User: The target is a pyridoxamine 5'-phosphate oxidase putative domain-containing protein from Acidimicrobiia.

Target sequence: MSIPVDPSQLETQLKQFGYSAFLLTVRDDETSHVAHMTFRFENDSIYCPISKSAARNIAKRSKVVVLWPPYETDGYSMIVDAECVTEGEELKVTPKSGVLHRPAAPETPNELDCGSDCAPLGA

Starting minibinder: DEDEEERELFRLLKGAIQALAAKGLSFDEVKSLAADVTAAFRNGNYTAKFDPEKNEYSISTPSGTIRFPAAFLDDD

A model of the two together, with the target as the first chain:
Amino acid sequence: MSIPVDPSQLETQLKQFGYSAFLLTVRDDETSHVAHMTFRFENDSIYCPISKSAARNIAKRSKVVVLWPPYETDGYSMIVDAECVTEGEELKVTPKSGVLHRPAAPETPNELDCGSDCAPLGA
Amino acid sequence: DEDEEERELFRLLKGAIQALAAKGLSFDEVKSLAADVTAAFRNGNYTAKFDPEKNEYSISTPSGTIRFPAAFLDDD
Repeated sequence: MSIPVDPSQLETQLKQFGYSAFLLTVRDDETSHVAHMTFRFENDSIYCPISKSAARNIAKRSKVVVLWPPYETDGYSMIVDAECVTEGEELKVTPKSGVLHRPAAPETPNELDCGSDCAPLGA
Repeated sequence: DEDEEERELFRLLKGAIQALAAKGLSFDEVKSLAADVTAAFRNGNYTAKFDPEKNEYSISTPSGTIRFPAAFLDDD
């Protein structure tokens, strides 16, 4: 189940989710990288300290994802698609779209390889 | 105490997400699976074990088991 989060709503959501989250970037070999970062909010963007791996990755592939785990049992994760650039000694992460996400219960239990829309009809 | 539990949760999540990322999945696939794994962890639907001989974590969820070397918990 996914509920849209407009970028203008991010500050309000951060009051619940906190400022620690996972930054997902894409390496030169097209594999993904994850870093656990602490962010600060300013002017509808979030900022974290520069990371050598993240800075290298975003130089070629600026699309990133920031992922917050749920802050309560049976709660939603927050997933933000963003653009990321280096700005001084920080990474500036500008939200483009976001969702609150909780995995749907499939009609038939299945493996981890299914997401919230993974129950193809006629399976 | 609660802060320490939260840090351990985030450490294990980082390792599990990195293991998914290492499987050669697309970025969109990693995003989707990481969101599901993160939800399962917060709900307590996992068991984590550490093998000191292999220096490896093993995390079991209802959807399966994720194994990763402890080095996946280090920052770059």

All structures here are modelled, and the effects on binding are predicted from them rather than measured.

Would editing the binder's Phe10 to Arg leave binding unaffected?

Model: No, predicted binding drops sharply. Phe10, in the first helix, rests against the target's Ser20, Phe22, His36 and Pro69. With Arg there is no reliable pose, suggesting that this parent depends on the ring's packing. The starting design remains the parent.

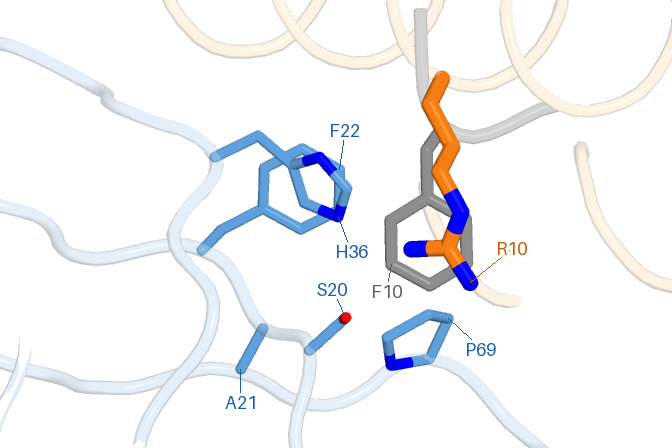
Phe10 to Arg near target Ser20, Phe22, His36 and Pro69, with the old side chain gray, the new one orange and target residues blue. The close-ups each come from a single predicted structure, whose polar contacts are dashed; the description keeps to bonds found in a majority of the models.

User: I need a binder at least as good as the parent. Does combining Leu13 to Phe, Ala21 to Glu and Asn43 to Arg clear that bar?

Model: No, it is predicted to fall far short. In the parent, Leu13 meets target Phe22 and Pro69, Ala21 meets target Ser32, and Asn43 hydrogen-bonds to the backbone of target Asp74. Each replacement is larger, so crowding is plausible, but the variant cannot be placed confidently and no single edit can be blamed.

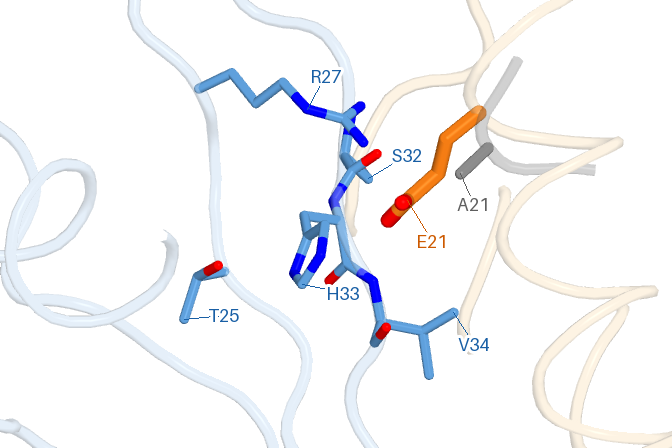
Ala21 to Glu, laid onto the parent's pose, near target Arg27, Ser32 and Val34.

User: Compare Lys14 to Ser with the parent: which binds more tightly?

Model: The parent, by a wide predicted margin. Lys14 lies against target Phe22 and Val34, and lysine's long hydrocarbon stem suits such nonpolar neighbors. Serine is probably too short to replace it, though the variant's pose is uncertain.

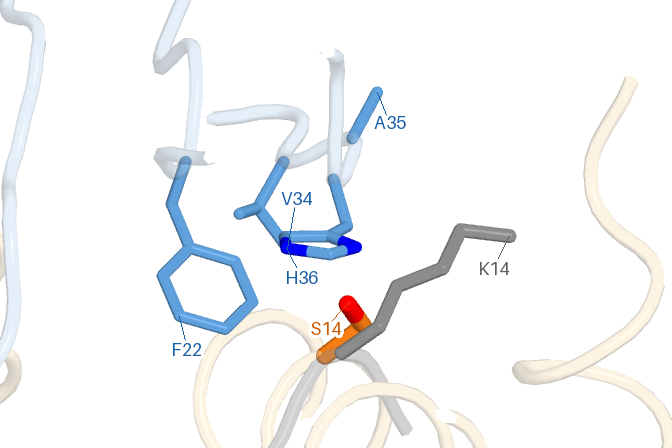
Lys14 to Ser beside target Phe22 and Val34.

User: Is binding unaffected by Ile17 to Val, Ala35 to Val and Asp36 to Gly together?

Model: No, it is expected to drop. Ile17 contacts target Phe22 and Val34. On the second helix, Ala35 meets target Ile79, while Asp36 hydrogen-bonds to target His101 and touches Pro103. Glycine removes that side chain and may loosen the helix, but no dependable pose emerges and the edits cannot be separated.

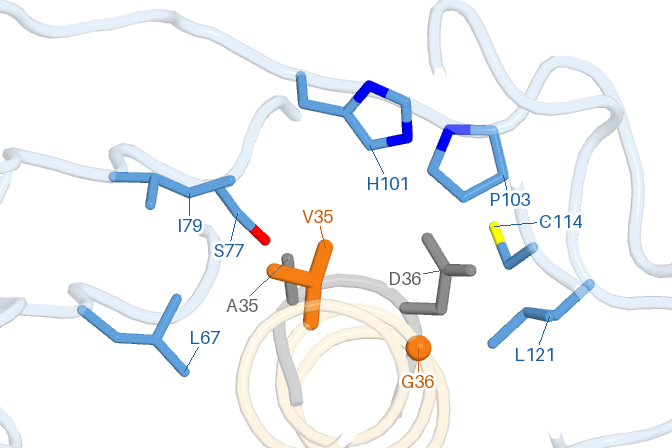
Ala35 to Val and Asp36 to Gly near target Ile79, His101 and Pro103.

User: Does a variant with Ala21 to Gly, Lys31 to Glu and Ala39 to Asp at least match the parent?

Model: No, it falls far short in the predictions. Lys31 lies along target Val65 and Ile79 and forms a salt bridge with Asp81, while the alanines touch target Ser32 and Pro103. Glutamate could turn that attraction into repulsion, although the other edits may also matter and the pose is unresolved.

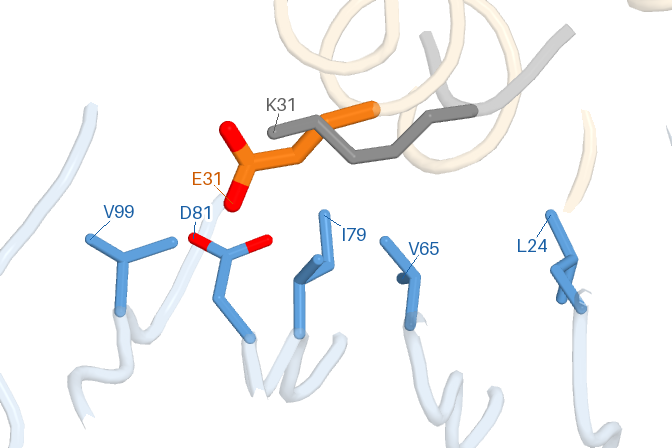
Lys31 to Glu near target Val65, Ile79 and Asp81.

User: Which binds more tightly, the parent or a variant with Phe10 to Arg, Phe27 to Ser and Thr38 to Ile?

Model: The parent is predicted to, by far. Phe27, on the second helix, covers a largely nonpolar target patch of Leu24, Thr25, Val26, Val64 and Val65, and Thr38 meets target Leu67 and Pro69. Serine would probably leave the patch bare. However, the variant has no trustworthy pose, and Phe10 to Arg already hurts alone.

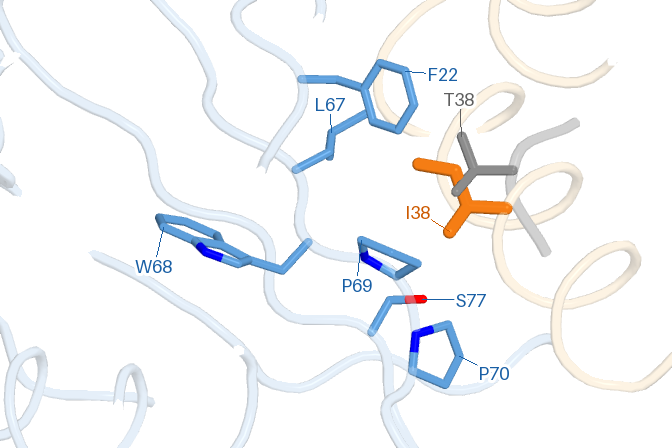
Thr38 to Ile near target Leu67, Pro69 and Ser77.

User: Is it true that Asp76 to Gln leaves binding unchanged?

Model: No, computed binding weakens. Asp76, at the binder's tail, hydrogen-bonds to target His33 and Ser53. A longer, neutral amide may suit these partners less well, but the model cannot settle where the variant sits.

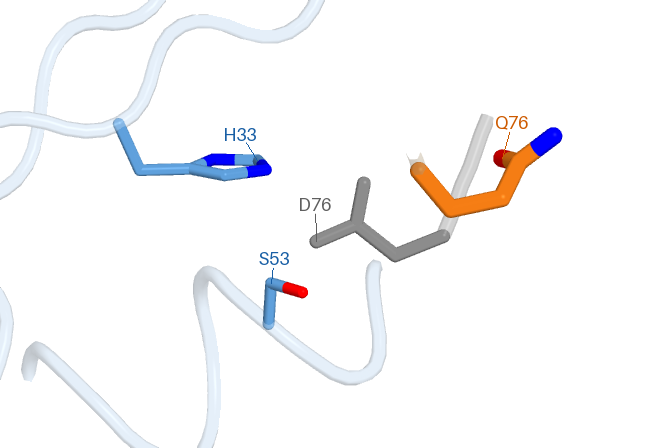
Asp76 to Gln beside target His33 and Ser53.

User: The next step combines Phe10 to Arg, Ser32 to Tyr and Ile66 to Leu. Is it at least as good as the parent?

Model: Yes, it is predicted to surpass it and becomes the new parent. The binder's Ser32 has no lasting contact, whereas Tyr32 reaches from the second helix to target Ile79 and His101. Arg10 retains only target His36, and strand position 66 loses a faint touch on target Leu112.

The pose shifts: Ala21 gains a backbone hydrogen bond with target Ser32 and Arg42 bonds to the backbone of target Tyr71, while Asp76 lets go of target His33. Tyrosine's added packing is a plausible source of the gain, but it is not tested alone.

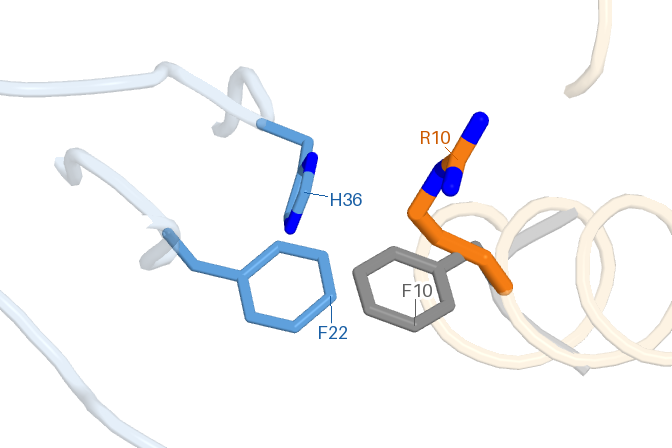
Phe10 to Arg near target Phe22 and His36, with the old binder laid onto the new pose.

User: Compare this parent with a variant carrying Gln18 to Tyr, Ala35 to Val and Asp36 to Leu. Which binds more tightly?

Model: The predictions strongly favor the parent. Gln18 hydrogen-bonds to the target backbone at Ser32 and Val34, the Ala35 backbone to target Ser77, and Asp36 to target His101. Bulkier, more hydrophobic residues may disrupt this polar arrangement, though there is no convincing pose to show how.

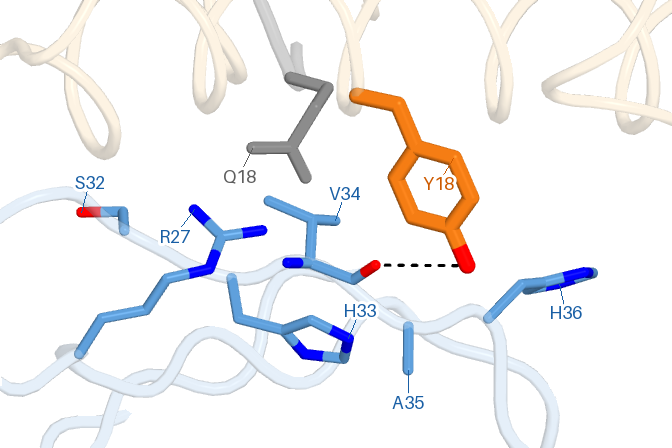
Gln18 to Tyr near target Ser32, His33 and Val34.

User: Would Gln18 to Asn leave binding as it is?

Model: No, predicted binding falls. Asparagine keeps the amide but is one carbon shorter, and it only grazes target Arg27, Ser32 and Val34. The hydrogen bonds to the target backbone disappear, as does Ala21's when the pose shifts. Reach appears to matter here.

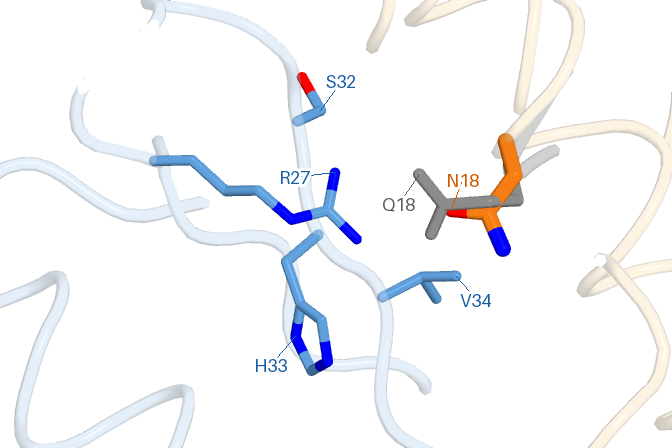
Gln18 to Asn beside target Arg27, Ser32 and Val34.

User: Do Lys14 to Leu, Phe27 to Tyr and Thr38 to Leu together meet the parent's standard?

Model: No, modelled binding falls short. Tyr27 adds hydrogen bonds to the target backbone at Leu24 and Val65, Leu14 contacts target Val34, and Leu38 reaches target Phe22. But Thr38's hydrogen bond to target Ser77 is gone, and in the shifted pose Gln18 loses its backbone bonds and Ile17 leaves target Phe22. These losses may outweigh the gains.

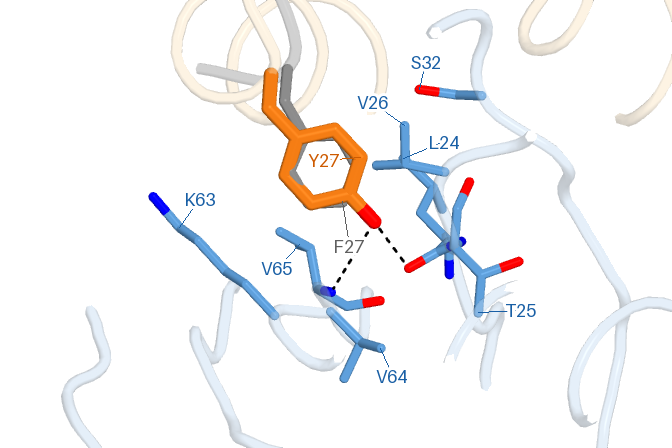
Phe27 to Tyr among target Leu24, Val26, Val64 and Val65.

User: Which holds the target more tightly, the parent or a variant with Arg10 to Glu, Ala35 to Trp and Thr38 to Asp?

Model: The parent, by a large computed margin. Arg10 touches target His36, Ala35 sits against target Ile79, and Thr38 contacts target Leu67, Pro69 and Ser77. Tryptophan may not fit, and aspartate would put charge beside nonpolar residues. With simultaneous edits and no reliable pose, both explanations are tentative.

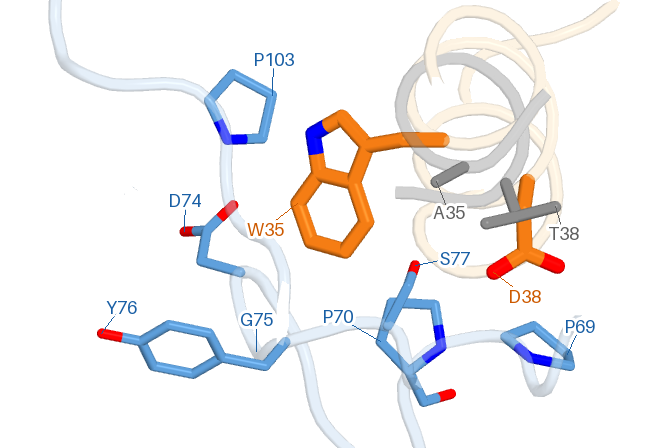
Ala35 to Trp and Thr38 to Asp near target Pro69, Ser77 and Pro103.

User: Is it true that Lys31 to Ala makes no difference to binding?

Model: No, predicted binding drops steeply. Alanine cannot form the salt bridge to target Asp81 and offers less surface to target Val65 and Ile79. The variant cannot be positioned with confidence, so this parent seems to rely on those contacts.

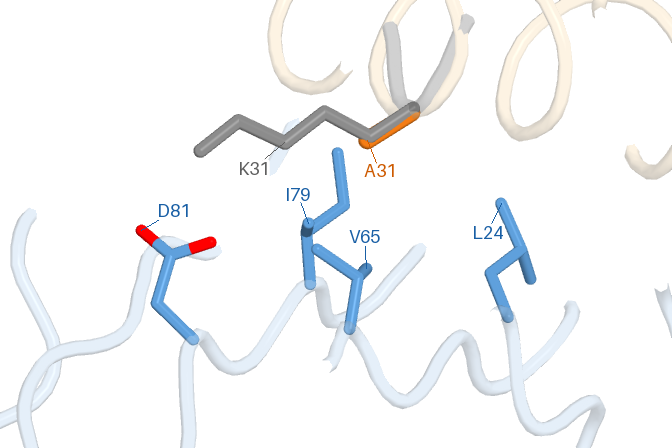
Lys31 to Ala near target Val65, Ile79 and Asp81.

User: I need to match the parent or beat it. Does Phe27 to Leu manage that?

Model: Yes, it is predicted to surpass it by far, and the edit is carried forward. Leucine keeps target Leu24, Val26, Lys63, Val64 and Val65 while giving up Thr25 and Ser32. The binder shifts, and Asn43 gains a hydrogen bond to target Asp74, although Asp28 approaches the like-charged target Asp81. A smaller hydrophobic side chain may let the helix seat better than a ring does.

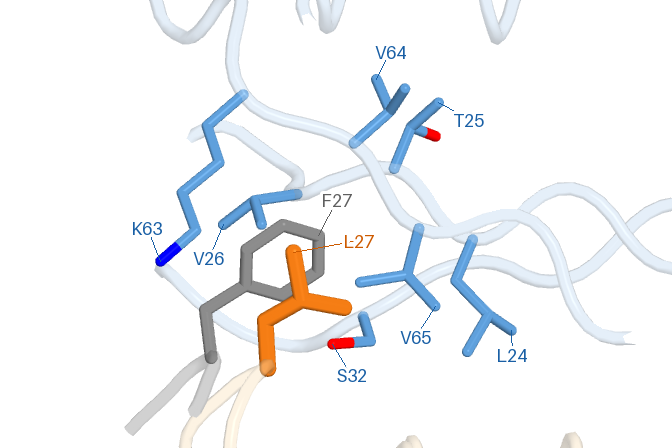
Phe27 to Leu among target Leu24, Val26, Lys63, Val64 and Val65.

User: Between Lys14 to Leu and the new parent, which binds more tightly?

Model: The parent is expected to. Leucine keeps target Phe22 and Val34 and adds Ala35, so the local contacts do not explain the decline. The pose does move, costing Asn43 its new hydrogen bond to target Asp74, which may contribute.

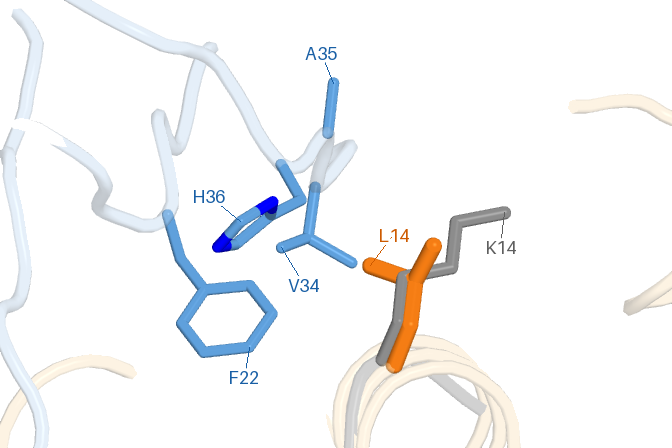
Lys14 to Leu beside target Phe22, Val34 and Ala35.

User: Would Leu13 to Arg, Gln18 to Tyr and Gly64 to Ser leave binding unaffected?

Model: No, modelled binding is much weaker. Arg13 loses leucine's contact with target Phe22. Tyr18 still touches target Val34 but lacks glutamine's backbone hydrogen bonds, and strand position 64 stops brushing target Asn110 and Leu112. As the pose shifts, Arg10 leaves target His36 and Lys14 leaves target Phe22, suggesting that the edits together loosen the first helix's hold.

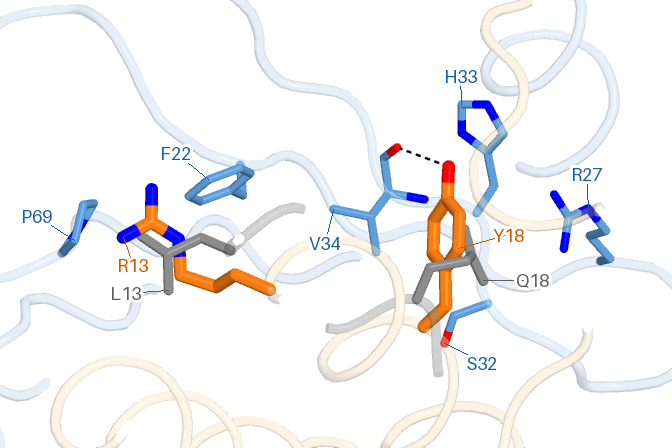
Gln18 to Tyr and Leu13 to Arg near target Phe22, Ser32, Val34 and Pro69.

User: Does Glu2 to Leu clear the bar set by the parent?

Model: Yes, it exceeds it in the predictions and becomes the parent. Glu2, in the opening loop, has no stable contact, while leucine settles against target Ser20. In the adjusted pose, Arg10 meets target Phe22 and hydrogen-bonds to target His36 and the Ser20 backbone. Part of the benefit may therefore come from better placement of the arginine.

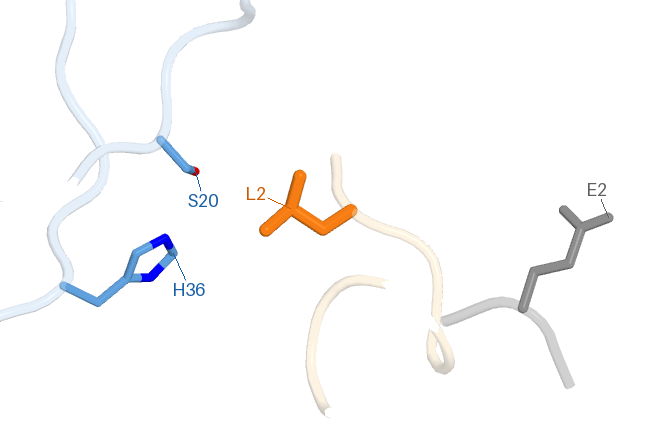
Glu2 to Leu near target Ser20 and His36, with the old binder laid onto the new pose.

User: Compare Lys14 to Thr with this parent: which binds more tightly?

Model: The parent, and the predicted gap is large. Threonine only skims target Phe22, Val34 and His36. Leu2 also loses target Ser20, and Arg10 loses target Phe22 and its bond to the Ser20 backbone. As with serine, a short polar side chain seems unable to replace lysine's stem.

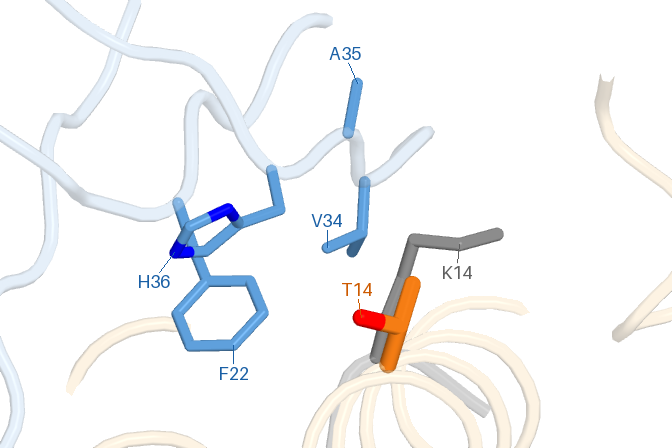
Lys14 to Thr beside target Phe22, Val34 and His36.

User: On the current parent, would Lys31 to Ala leave binding unaffected?

Model: Yes, predicted binding is essentially unchanged, and the parent keeps Lys31. Alanine retains target Val65 but loses Ile79 and the Asp81 salt bridge. Elsewhere, Val30 gains target Ser32 and Lys14 loses target Phe22. Since this edit is very costly in the earlier parent, Leu27 and Leu2 may make the interface less dependent on the lysine.

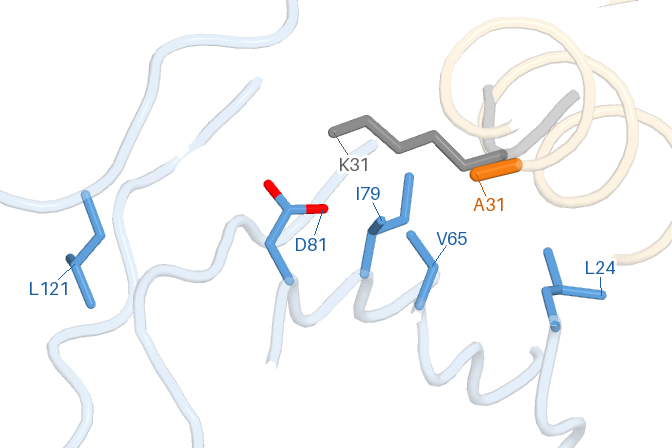
Lys31 to Ala near target Leu24, Val65, Ile79 and Asp81.

User: Which design is best overall?

Model: The current parent, which is predicted to bind far better than the start and has a confidently modelled interface. It carries Glu2 to Leu, Phe10 to Arg, Phe27 to Leu, Ser32 to Tyr and Ile66 to Leu.

Final sequence: DLDEEERELRRLLKGAIQALAAKGLSLDEVKYLAADVTAAFRNGNYTAKFDPEKNEYSISTPSGTLRFPAAFLDDD

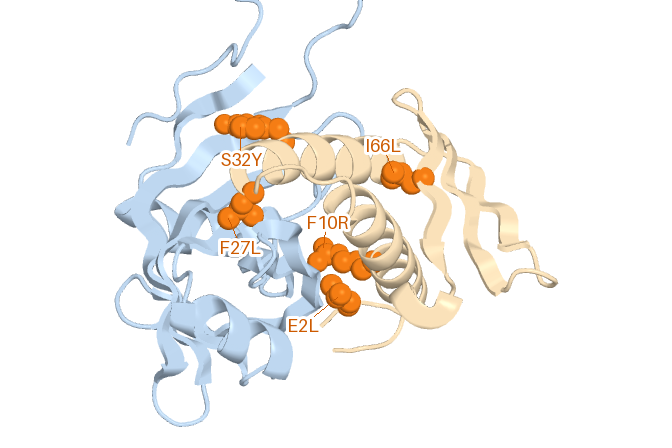
The final complex, with the target pale blue, the binder pale orange and side chains that differ from the start as orange spheres.

User: What does this target want from a binder?

Model: The predictions favor two helices that cover its nonpolar strand surfaces, supported by well-placed hydrogen bonds. On the first, Leu13, Lys14 and Ile17 supply hydrocarbon surface around target Phe22 and Val34, and Gln18 provides an amide long enough to reach the target backbone. Leu2 adds a contact at target Ser20. Arg10 fits in this setting, though it is harmful alone in the starting design.

On the second helix, the clearest preference is for leucine over phenylalanine at position 27, against the target's Leu24 and Val65 patch. Tyr32 covers target Ile79 and His101, Ala35 and Ala39 stay small, and Asp36 and Thr38 supply hydrogen bonds, although the evidence for these comes from combined edits. At the tail, aspartate is favored over glutamine at position 76.

The predictions argue against short polar residues or leucine at binder position 14, against shortening Gln18 and, less directly, against bulk at 35 or negative charge at 31 and 38. They also favor judging each contact within its own design, since Lys31 appears critical in one parent and dispensable in another.